# Reshaping a nanobody against a Flavobacterium DUF4142 protein

The starting design was a nanobody modelled against a helical surface of a DUF4142 domain-containing protein from Flavobacterium. Every structure and binding effect described here was predicted by computation, not measured.

Target sequence: MSPDVTASLDFNSLSSLNESNKKVIDISSIIYKQNKRIPNLDLILKVKEDHQENDRDLKELSKENLIVIPKPFYQLKLNKDSLRNKNSTKYLVKLMIREIDVQIDLLETIKDTTTNADFRSFAAKSSSTLKQNHEDLAMSFNL

Starting nanobody: QVQLQESGGGLVQAGGSLRLSCAASGNTDSINRMGWYRQAPGKEREFVAAIFYDGLIVYADSVKGRFTISRDNAKNTVYLQMNSLKPEDTAVYYCASRAKEYWGQGTQVTVSS

A model of the two together, with the target as the first chain:
């Protein structure tokens, strides 16, 4: 077996990416459960689906390259007053955008530093999708 | 929007040192990473180093051990300390934030042999 690609990848970067990706899935699910009649629900579900695709792709690439990414240990820190406010969806979308921006920065760093063509292609495709997610969310929720 | 301004470039002999600065202004709450890139004439722009808000630091292999990236605790300014400079380091150096969407105008670094 050839040398492991992880010699050129930062394990902490992949772990951070995996954690941030799952946070967006969680937040999008909270938004969906709170109100199924918001005008921009289709965008929220598209963003969730894009992140679910990234989750599947990262798992497949990790398996193919014999990389174990640990299950994330995190707790969403949500402000209870903001969740009870009539603007709770906008609050949650703002949190999603922050996580998406973290992911874009991580993906661009992976793209710029990896020697693995499959990880580079994944990072480029995912970064492009997430930049569109950011733009669409910011525009639709006037952020 | 975010505006980025590089400074600190110049002419230096091989083996010398320079310190670049990148000051950020505008809506800086959206910055999660500050990165340095460089572009030599006739070459593609390449990654040099990045520092994330949480302290994660990444270097290109070609600069490890010679360059150090750091961030001011007062925030909004990132530094690149460049030691043991080589002629191959000659380039325009750009700082960038948020996945290369915010780019400075660049500062020239010239390393003479």
């Amino acid at each position: 077996m050839s040398p492991d690609v992880t010699a050129s990848l930062d394990f902490n970067s992949l772990s951070s990416l995996n954690e941030s990706n799952k946070k967006v899935i969680d937040i999008s699910s909270i938004i969906y459960k709170q109100n199924k009649r918001i005008p921009n629900l289709d965008l929220i579900l598209k963003v969730k689906e894009d992140h679910q695709e990234n989750d599947r792709d990262l798992k497949e690439l990790s398996k193919e390259n014999l990389i174990v990414i640990p299950k994330p240990f995190y707790q969403l820190k949500l402000n209870k007053d903001s969740l009870r406010n009539k603007n709770s969806t906008k609050y949650l979308v703002k949190l999603m955008i922050r996580e998406i921006d973290v992911q874009i920065d991580l993906l661009e760093t992976i793209k710029d530093t990896t020697t693995n063509a499959d990880f580079r292609s994944f990072a480029a495709k995912s970064s492009s999708t997430l930049k569109q997610n950011h733009e669409d969310l910011a525009m639709s929720f006037n952020l | 929007q975010v505006q980025l301004q590089e400074s600190g470039g110049g002419l230096v002999q091989a083996g010398g040192s320079l310190r670049l600065s990148c000051a950020a202004s505008g809506n800086t709450d959206s910055i999660n990473r500050m990165g340095w890139y460089r572009q030599a004439p006739g070459k593609e722009r390449e990654f040099v180093a990045a520092i994330f808000y949480d302290g994660l630091i990444v270097y290109a292999d070609s600069v490890k051990g010679r360059f150090t990236i750091s961030r001011d605790n007062a925030k909004n300014t990132v530094y690149l300390q460049m030691n043991s400079l080589k002629p191959e380091d000659t380039a325009v150096y750009y700082c960038a934030s948020r996945a290369k969407e915010y780019w400075g105008q660049g500062t020239q670094v010239t390393v003479s042999s």

Numbering runs sequentially along each chain, without an antibody numbering scheme.

In the nanobody's CDR1, Asn32 lay against target Val102, while Arg33 formed a salt bridge with target Asp105 and a hydrogen bond with Thr109. In CDR2, Phe52 covered target Asp105, Leu106 and Thr109, and Val58 also met Thr109. Framework residues Tyr37 and Phe47 reached target Asp112. In CDR3, Arg98 and Ala99 made backbone hydrogen bonds to target Asp105, and Lys100 paired with target Glu108 and Asp112.

Each mutant was compared with the baseline, the best design up to that point. All mutated positions belong to the nanobody.

## 1. Positions 98 and 100

With threonine in place of Arg98 and histidine in place of Lys100, the nanobody was predicted to bind more strongly. Thr98 only grazed target Asp105, losing the backbone hydrogen bond. His100 gave up lysine's salt bridges and found no lasting partner. Removing a positive charge near target Lys111 may have helped, but the contacts did not readily explain the gain. This mutant became the baseline.

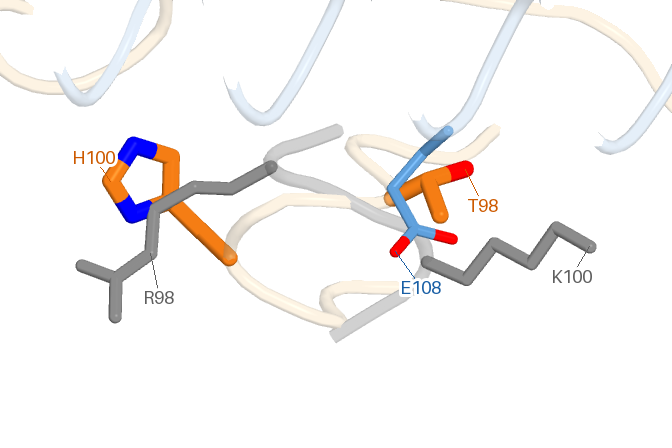
Thr98 and His100 near target Glu108, with the old binder overlaid on the new pose; old side chains are gray, new ones orange and target residues blue. Throughout, dashed lines are the polar contacts of just the one model drawn; only those that persist from model to model count as bonds in the text.

## 2. Positions 33 and 100

Alanine in place of Arg33, with lysine in place of His100, was expected to weaken binding greatly. Ala33 still touched target Asp105 but lost the hydrogen bond to Thr109. Lys100 regained its salt bridges to target Glu108 and Asp112, along with its proximity to the like-charged Lys111. Restoring salt bridges was evidently not enough, and the pair was dropped.

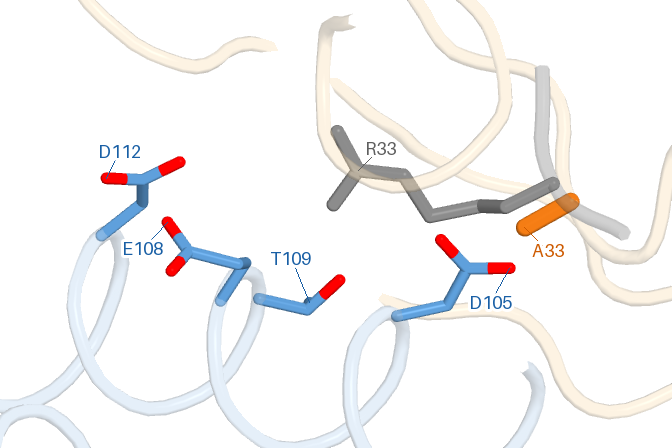
Alanine in place of Arg33, with target Asp105, Glu108, Thr109 and Asp112.

## 3. Positions 32 and 52

For lysine in place of Asn32 and arginine in place of Phe52, predicted binding turned sharply downward. In the baseline, Asn32 hydrogen-bonded to target Arg98 and touched Val102, while Phe52 covered target Asp105 and Leu106. The mutant could not be placed reliably. Long, charged side chains may have suited these partly nonpolar sites poorly.

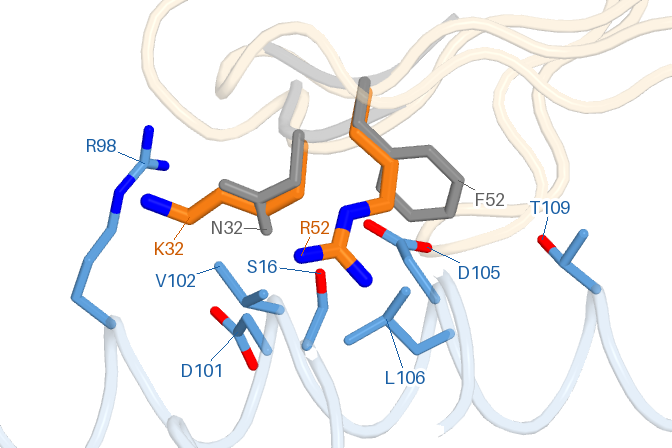
Lys32 and Arg52 overlaid on the earlier pose, near target Arg98, Val102, Asp105 and Leu106.

## 4. Positions 57 and 99

On this prediction, methionine in place of Ile57 and valine in place of Ala99 made binding weaker. Met57 lost a faint contact with target Asp10. Val99 touched target Asp101, Ile104 and Asp105 but lacked alanine's backbone hydrogen bond to Asp105, perhaps a poor trade. Neither mutation was kept.

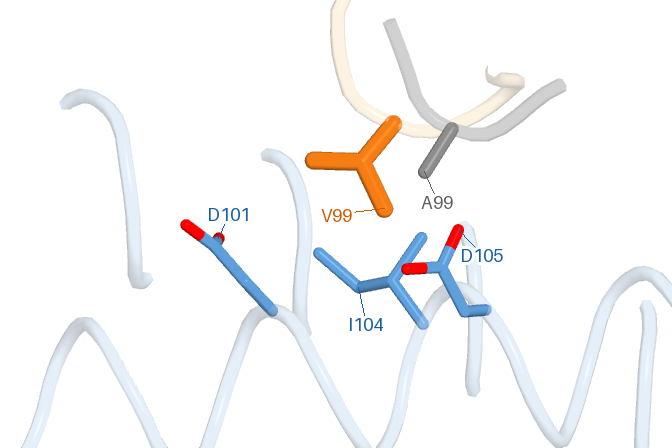
Valine in place of Ala99, with target Asp101, Ile104 and Asp105.

## 5. Positions 52 and 99

Leucine in place of Phe52, with glycine in place of Ala99, seemed to diminish predicted affinity greatly. No dependable binding geometry emerged. Leucine lacks the flat ring that had covered target Asp105 and Leu106, and glycine could have loosened the backbone that bonded to Asp105. Either might have been responsible.

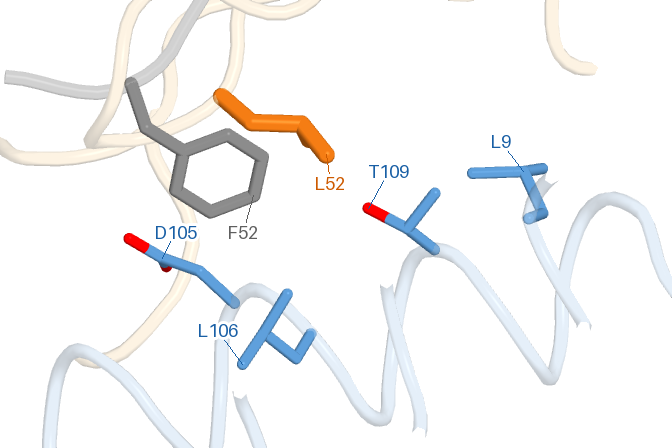
Leucine in place of Phe52, with target Leu9, Asp105, Leu106 and Thr109.

## 6. Position 54

With isoleucine in place of Asp54, computed affinity held roughly steady. The CDR2 aspartate had no consistent partner, and isoleucine only brushed target Ser16 and Val102, probably burying too little surface to matter. The baseline kept Asp54.

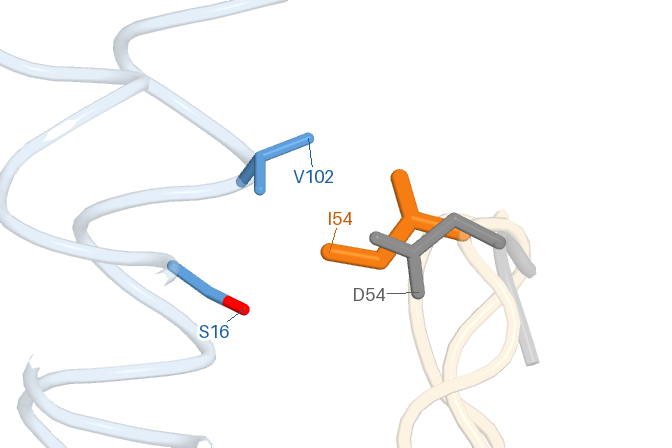
Isoleucine in place of Asp54, with target Ser16 and Val102.

## 7. Position 53

Given aspartate in place of Tyr53, the nanobody was predicted to bind far less strongly. Tyrosine had only skimmed target Arg98, yet without it the model found no convincing placement. So light a contact did not explain the loss; the ring may have supported the shape of CDR2.

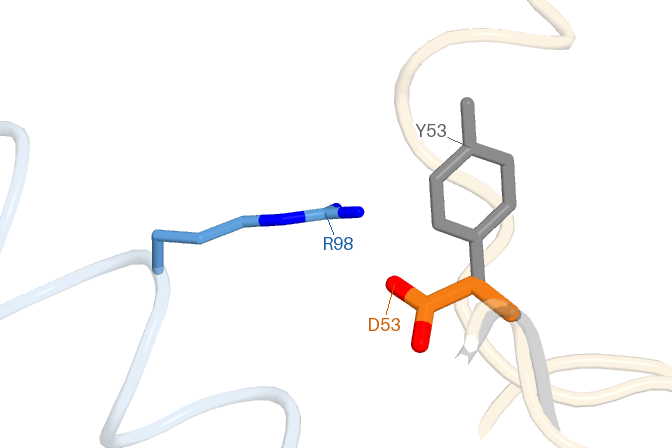
Asp53 overlaid on the earlier pose, near target Arg98.

## 8. Positions 33 and 98

Alanine in place of Arg33, with arginine in place of Thr98, was expected to improve binding greatly. Ala33 kept contact with target Asp105 while losing the bond to Thr109. The nanobody's Arg98 recovered its backbone hydrogen bond to Asp105 and, unlike in the starting design, formed salt bridges with target Glu108 and Asp112, despite Lys111 nearby. Ala99 and His100 also gained contacts with target Asp101, although nanobody Glu101 came near the like-charged Glu108.

Ala33 had fared badly in mutant 2, so context mattered. Possibly, shrinking position 33 left room for Arg98 to reach the acidic pair. Both mutations entered the baseline.

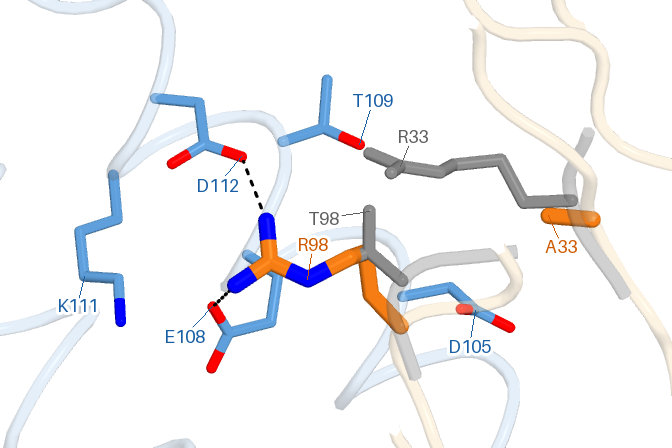
Arg98 and Ala33, with target Asp105, Glu108, Thr109, Lys111 and Asp112.

## 9. Positions 56 and 99

For glycine in place of Leu56 and isoleucine in place of Ala99, the predicted direction of binding was steeply downward, and the pose became uncertain. Glycine removed the side chain resting against target Asn12. Isoleucine may have crowded the spot where alanine met target Asp101 and Ile104 and bonded to Asp105.

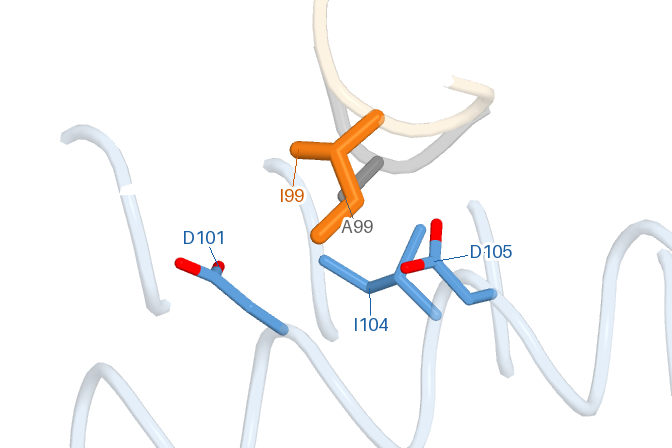
Isoleucine in place of Ala99, with target Asp101, Ile104 and Asp105.

## 10. Position 56

In the model, asparagine in place of Leu56 made binding weaker. Leucine's firm contact with target Asn12 gave way to glancing ones with Asn12 and Ser13. Despite these polar neighbours, leucine's nonpolar bulk apparently fitted better, and it stayed.

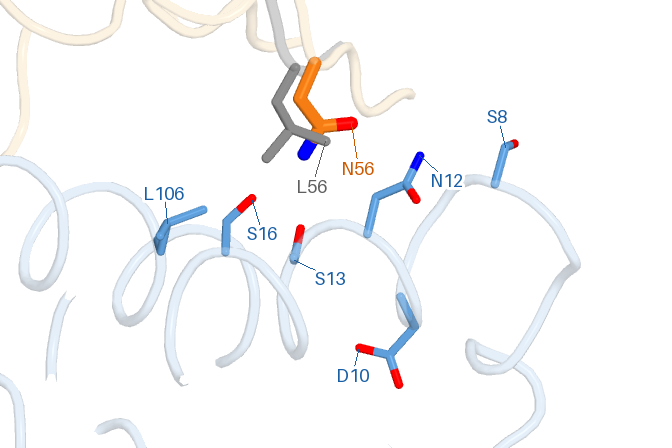
Asparagine in place of Leu56, with target residues including Asp10, Asn12, Ser13 and Ser16.

## 11. Positions 56 and 98

Isoleucine in place of Leu56, with threonine in place of Arg98, appeared to cut predicted affinity severely. The complex no longer settled into a trustworthy arrangement. Threonine could not replace arginine's salt bridges to target Glu108 and Asp112, and isoleucine may have fitted differently against Asn12. Thr98 had been part of a gain in mutant 1, but with Arg33 still present.

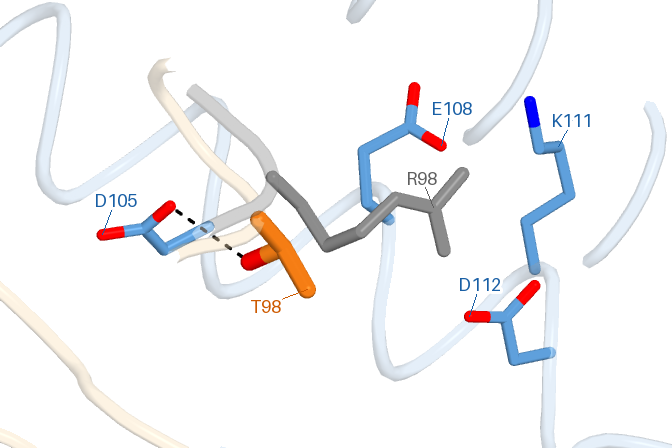
Threonine in place of Arg98, with target Asp105, Glu108, Lys111 and Asp112.

## 12. Position 33

With threonine in place of Ala33, computed affinity fell steeply, leaving no credible pose. Alanine had sat directly against target Asp105. Threonine branches right beside the backbone and may have been too wide there, whereas the earlier arginine, though longer, was slim at its base.

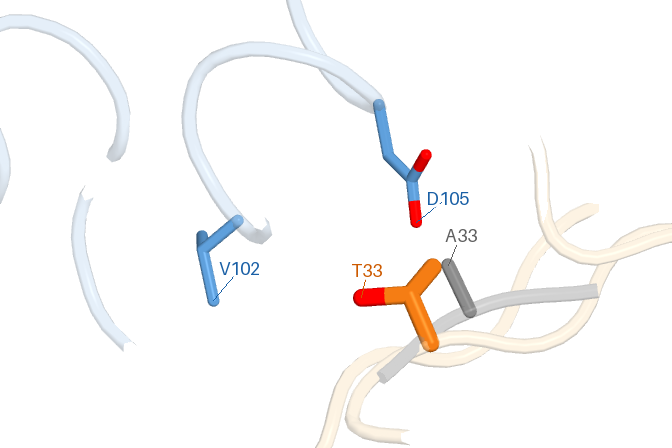
Threonine in place of Ala33, with target Val102 and Asp105.

## 13. Position 32

Carrying threonine in place of Asn32, the nanobody was predicted to bind more strongly. Asparagine had hydrogen-bonded to target Arg98 and touched Val102. Threonine nestled against target Arg98, Asp101 and Val102 and hydrogen-bonded to Asp105 instead, while neighbouring Ala33 gained a backbone bond to Asp105. A methyl beside a hydroxyl plausibly suited this mixed surface. Thr32 joined the baseline.

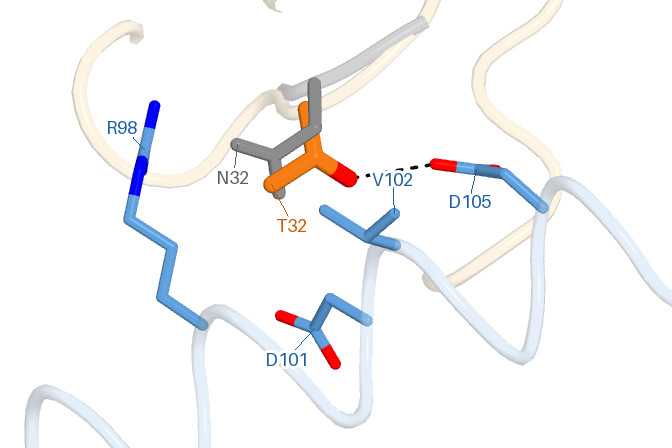
Threonine in place of Asn32, with target Arg98, Asp101, Val102 and Asp105.

## 14. Positions 56 and 58

Valine in place of Leu56, with alanine in place of Val58, was expected to weaken binding. Val56 lost target Asn12 and only brushed Ser13 and Ser16, while Ala58 scarcely reached target Asp10 and Thr109. The shorter side chains probably left CDR2 more loosely seated, and neither was kept.

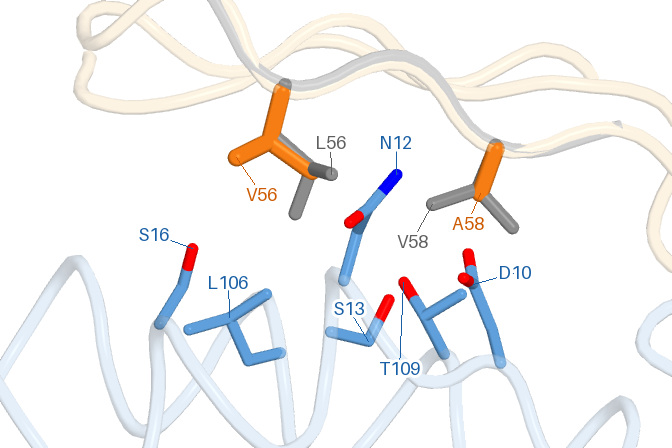
Val56 and Ala58, with target residues including Asp10, Asn12, Ser13, Ser16 and Thr109.

## 15. Position 58

For isoleucine in place of Val58, predicted binding showed no clear direction. Isoleucine kept the contact with target Thr109 but lost that with Asp10. The extra carbon brought no evident advantage, so valine remained.

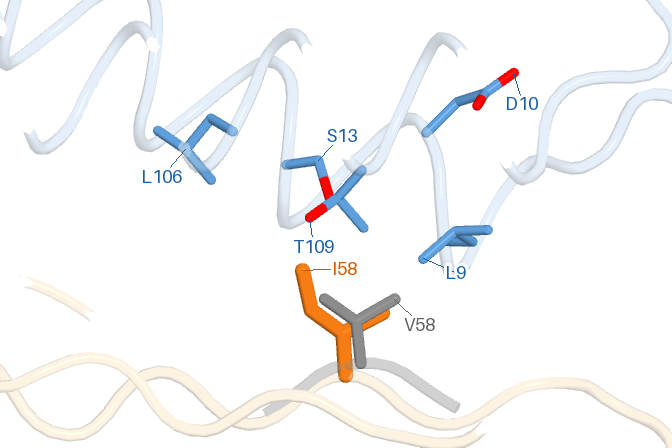
Isoleucine in place of Val58, with target residues including Asp10, Leu106 and Thr109.

## 16. Position 29

On this prediction, glutamate in place of Asp29 made binding little different. Both CDR1 residues hydrogen-bonded to target Arg98 through the backbone, which likely made side-chain length unimportant. Asp29 was retained.

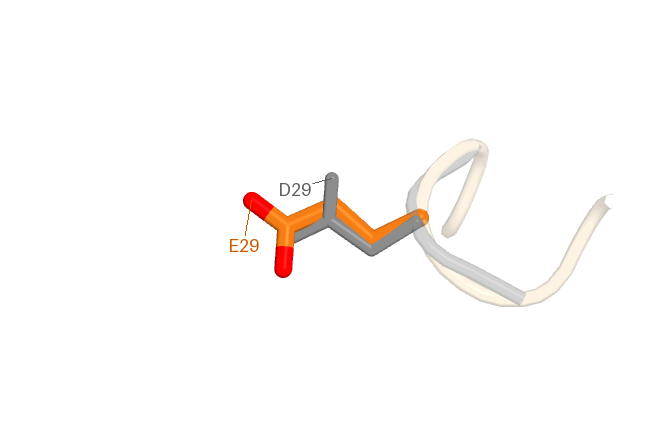
Glutamate in place of Asp29, with no target residue close enough to be drawn.

## 17. Positions 29 and 99

Glutamate in place of Asp29, with aspartate in place of Ala99, seemed to diminish predicted affinity greatly. Glu29 kept its backbone bond and had been neutral alone, which pointed to Asp99. That residue retained target Ile104 and the bond to Asp105, but exchanged contact with Asp101 for Lys131. Nanobody Arg98 lost its salt bridge to Glu108, and His100 its bond to Asp101. A negative charge amid the target's acids had probably displaced CDR3.

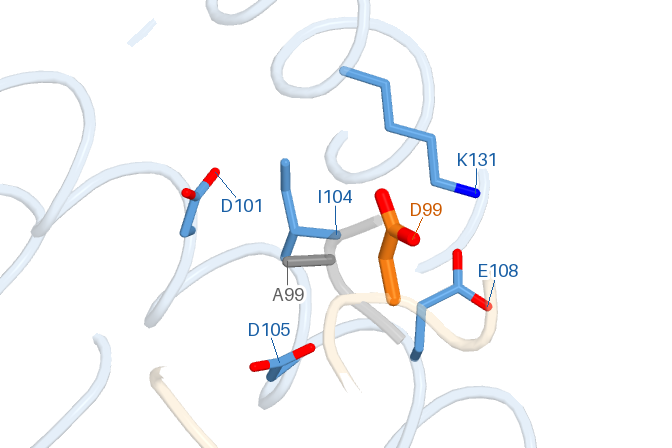
Aspartate in place of Ala99, with target Asp101, Ile104, Asp105, Glu108 and Lys131.

## What this target wants from a binder

The best design was mutant 13, confidently modelled and predicted to bind far more strongly than the start. It carried threonine in place of Asn32, alanine in place of Arg33 and histidine in place of Lys100, with Arg98 restored.

Final nanobody: QVQLQESGGGLVQAGGSLRLSCAASGNTDSITAMGWYRQAPGKEREFVAAIFYDGLIVYADSVKGRFTISRDNAKNTVYLQMNSLKPEDTAVYYCASRAHEYWGQGTQVTVSS

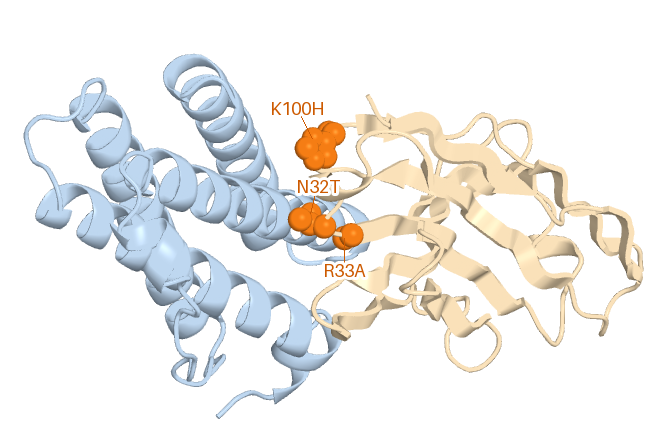
The final complex, with the target pale blue, the nanobody pale orange and side chains differing from the start as orange spheres.

The predictions favored a close fit around target Asp105, which received hydrogen bonds from Thr32 and from the backbones of nanobody Ala33, Arg98 and Ala99. They favored a small hydroxyl-bearing residue at 32 and alanine at 99. Alanine at 33 was favored together with arginine at 98, which paired with target Glu108 and Asp112, and histidine at 100, which bonded to target Asp101.

Around that centre, the preferred design kept aromatic rings at 52 and 53, leucine at 56 against target Asn12, and valine or isoleucine at 58 against Thr109. Framework Tyr37 and Phe47 also contacted the target but were never varied. Positions 29 and 54 tolerated the changes tried.

The predictions argued against threonine at 33, aspartate at 53 or 99, and asparagine at 56. Mutants that replaced Phe52 or put branched side chains at 99 also fared poorly, although each carried a second mutation that could have shared the blame.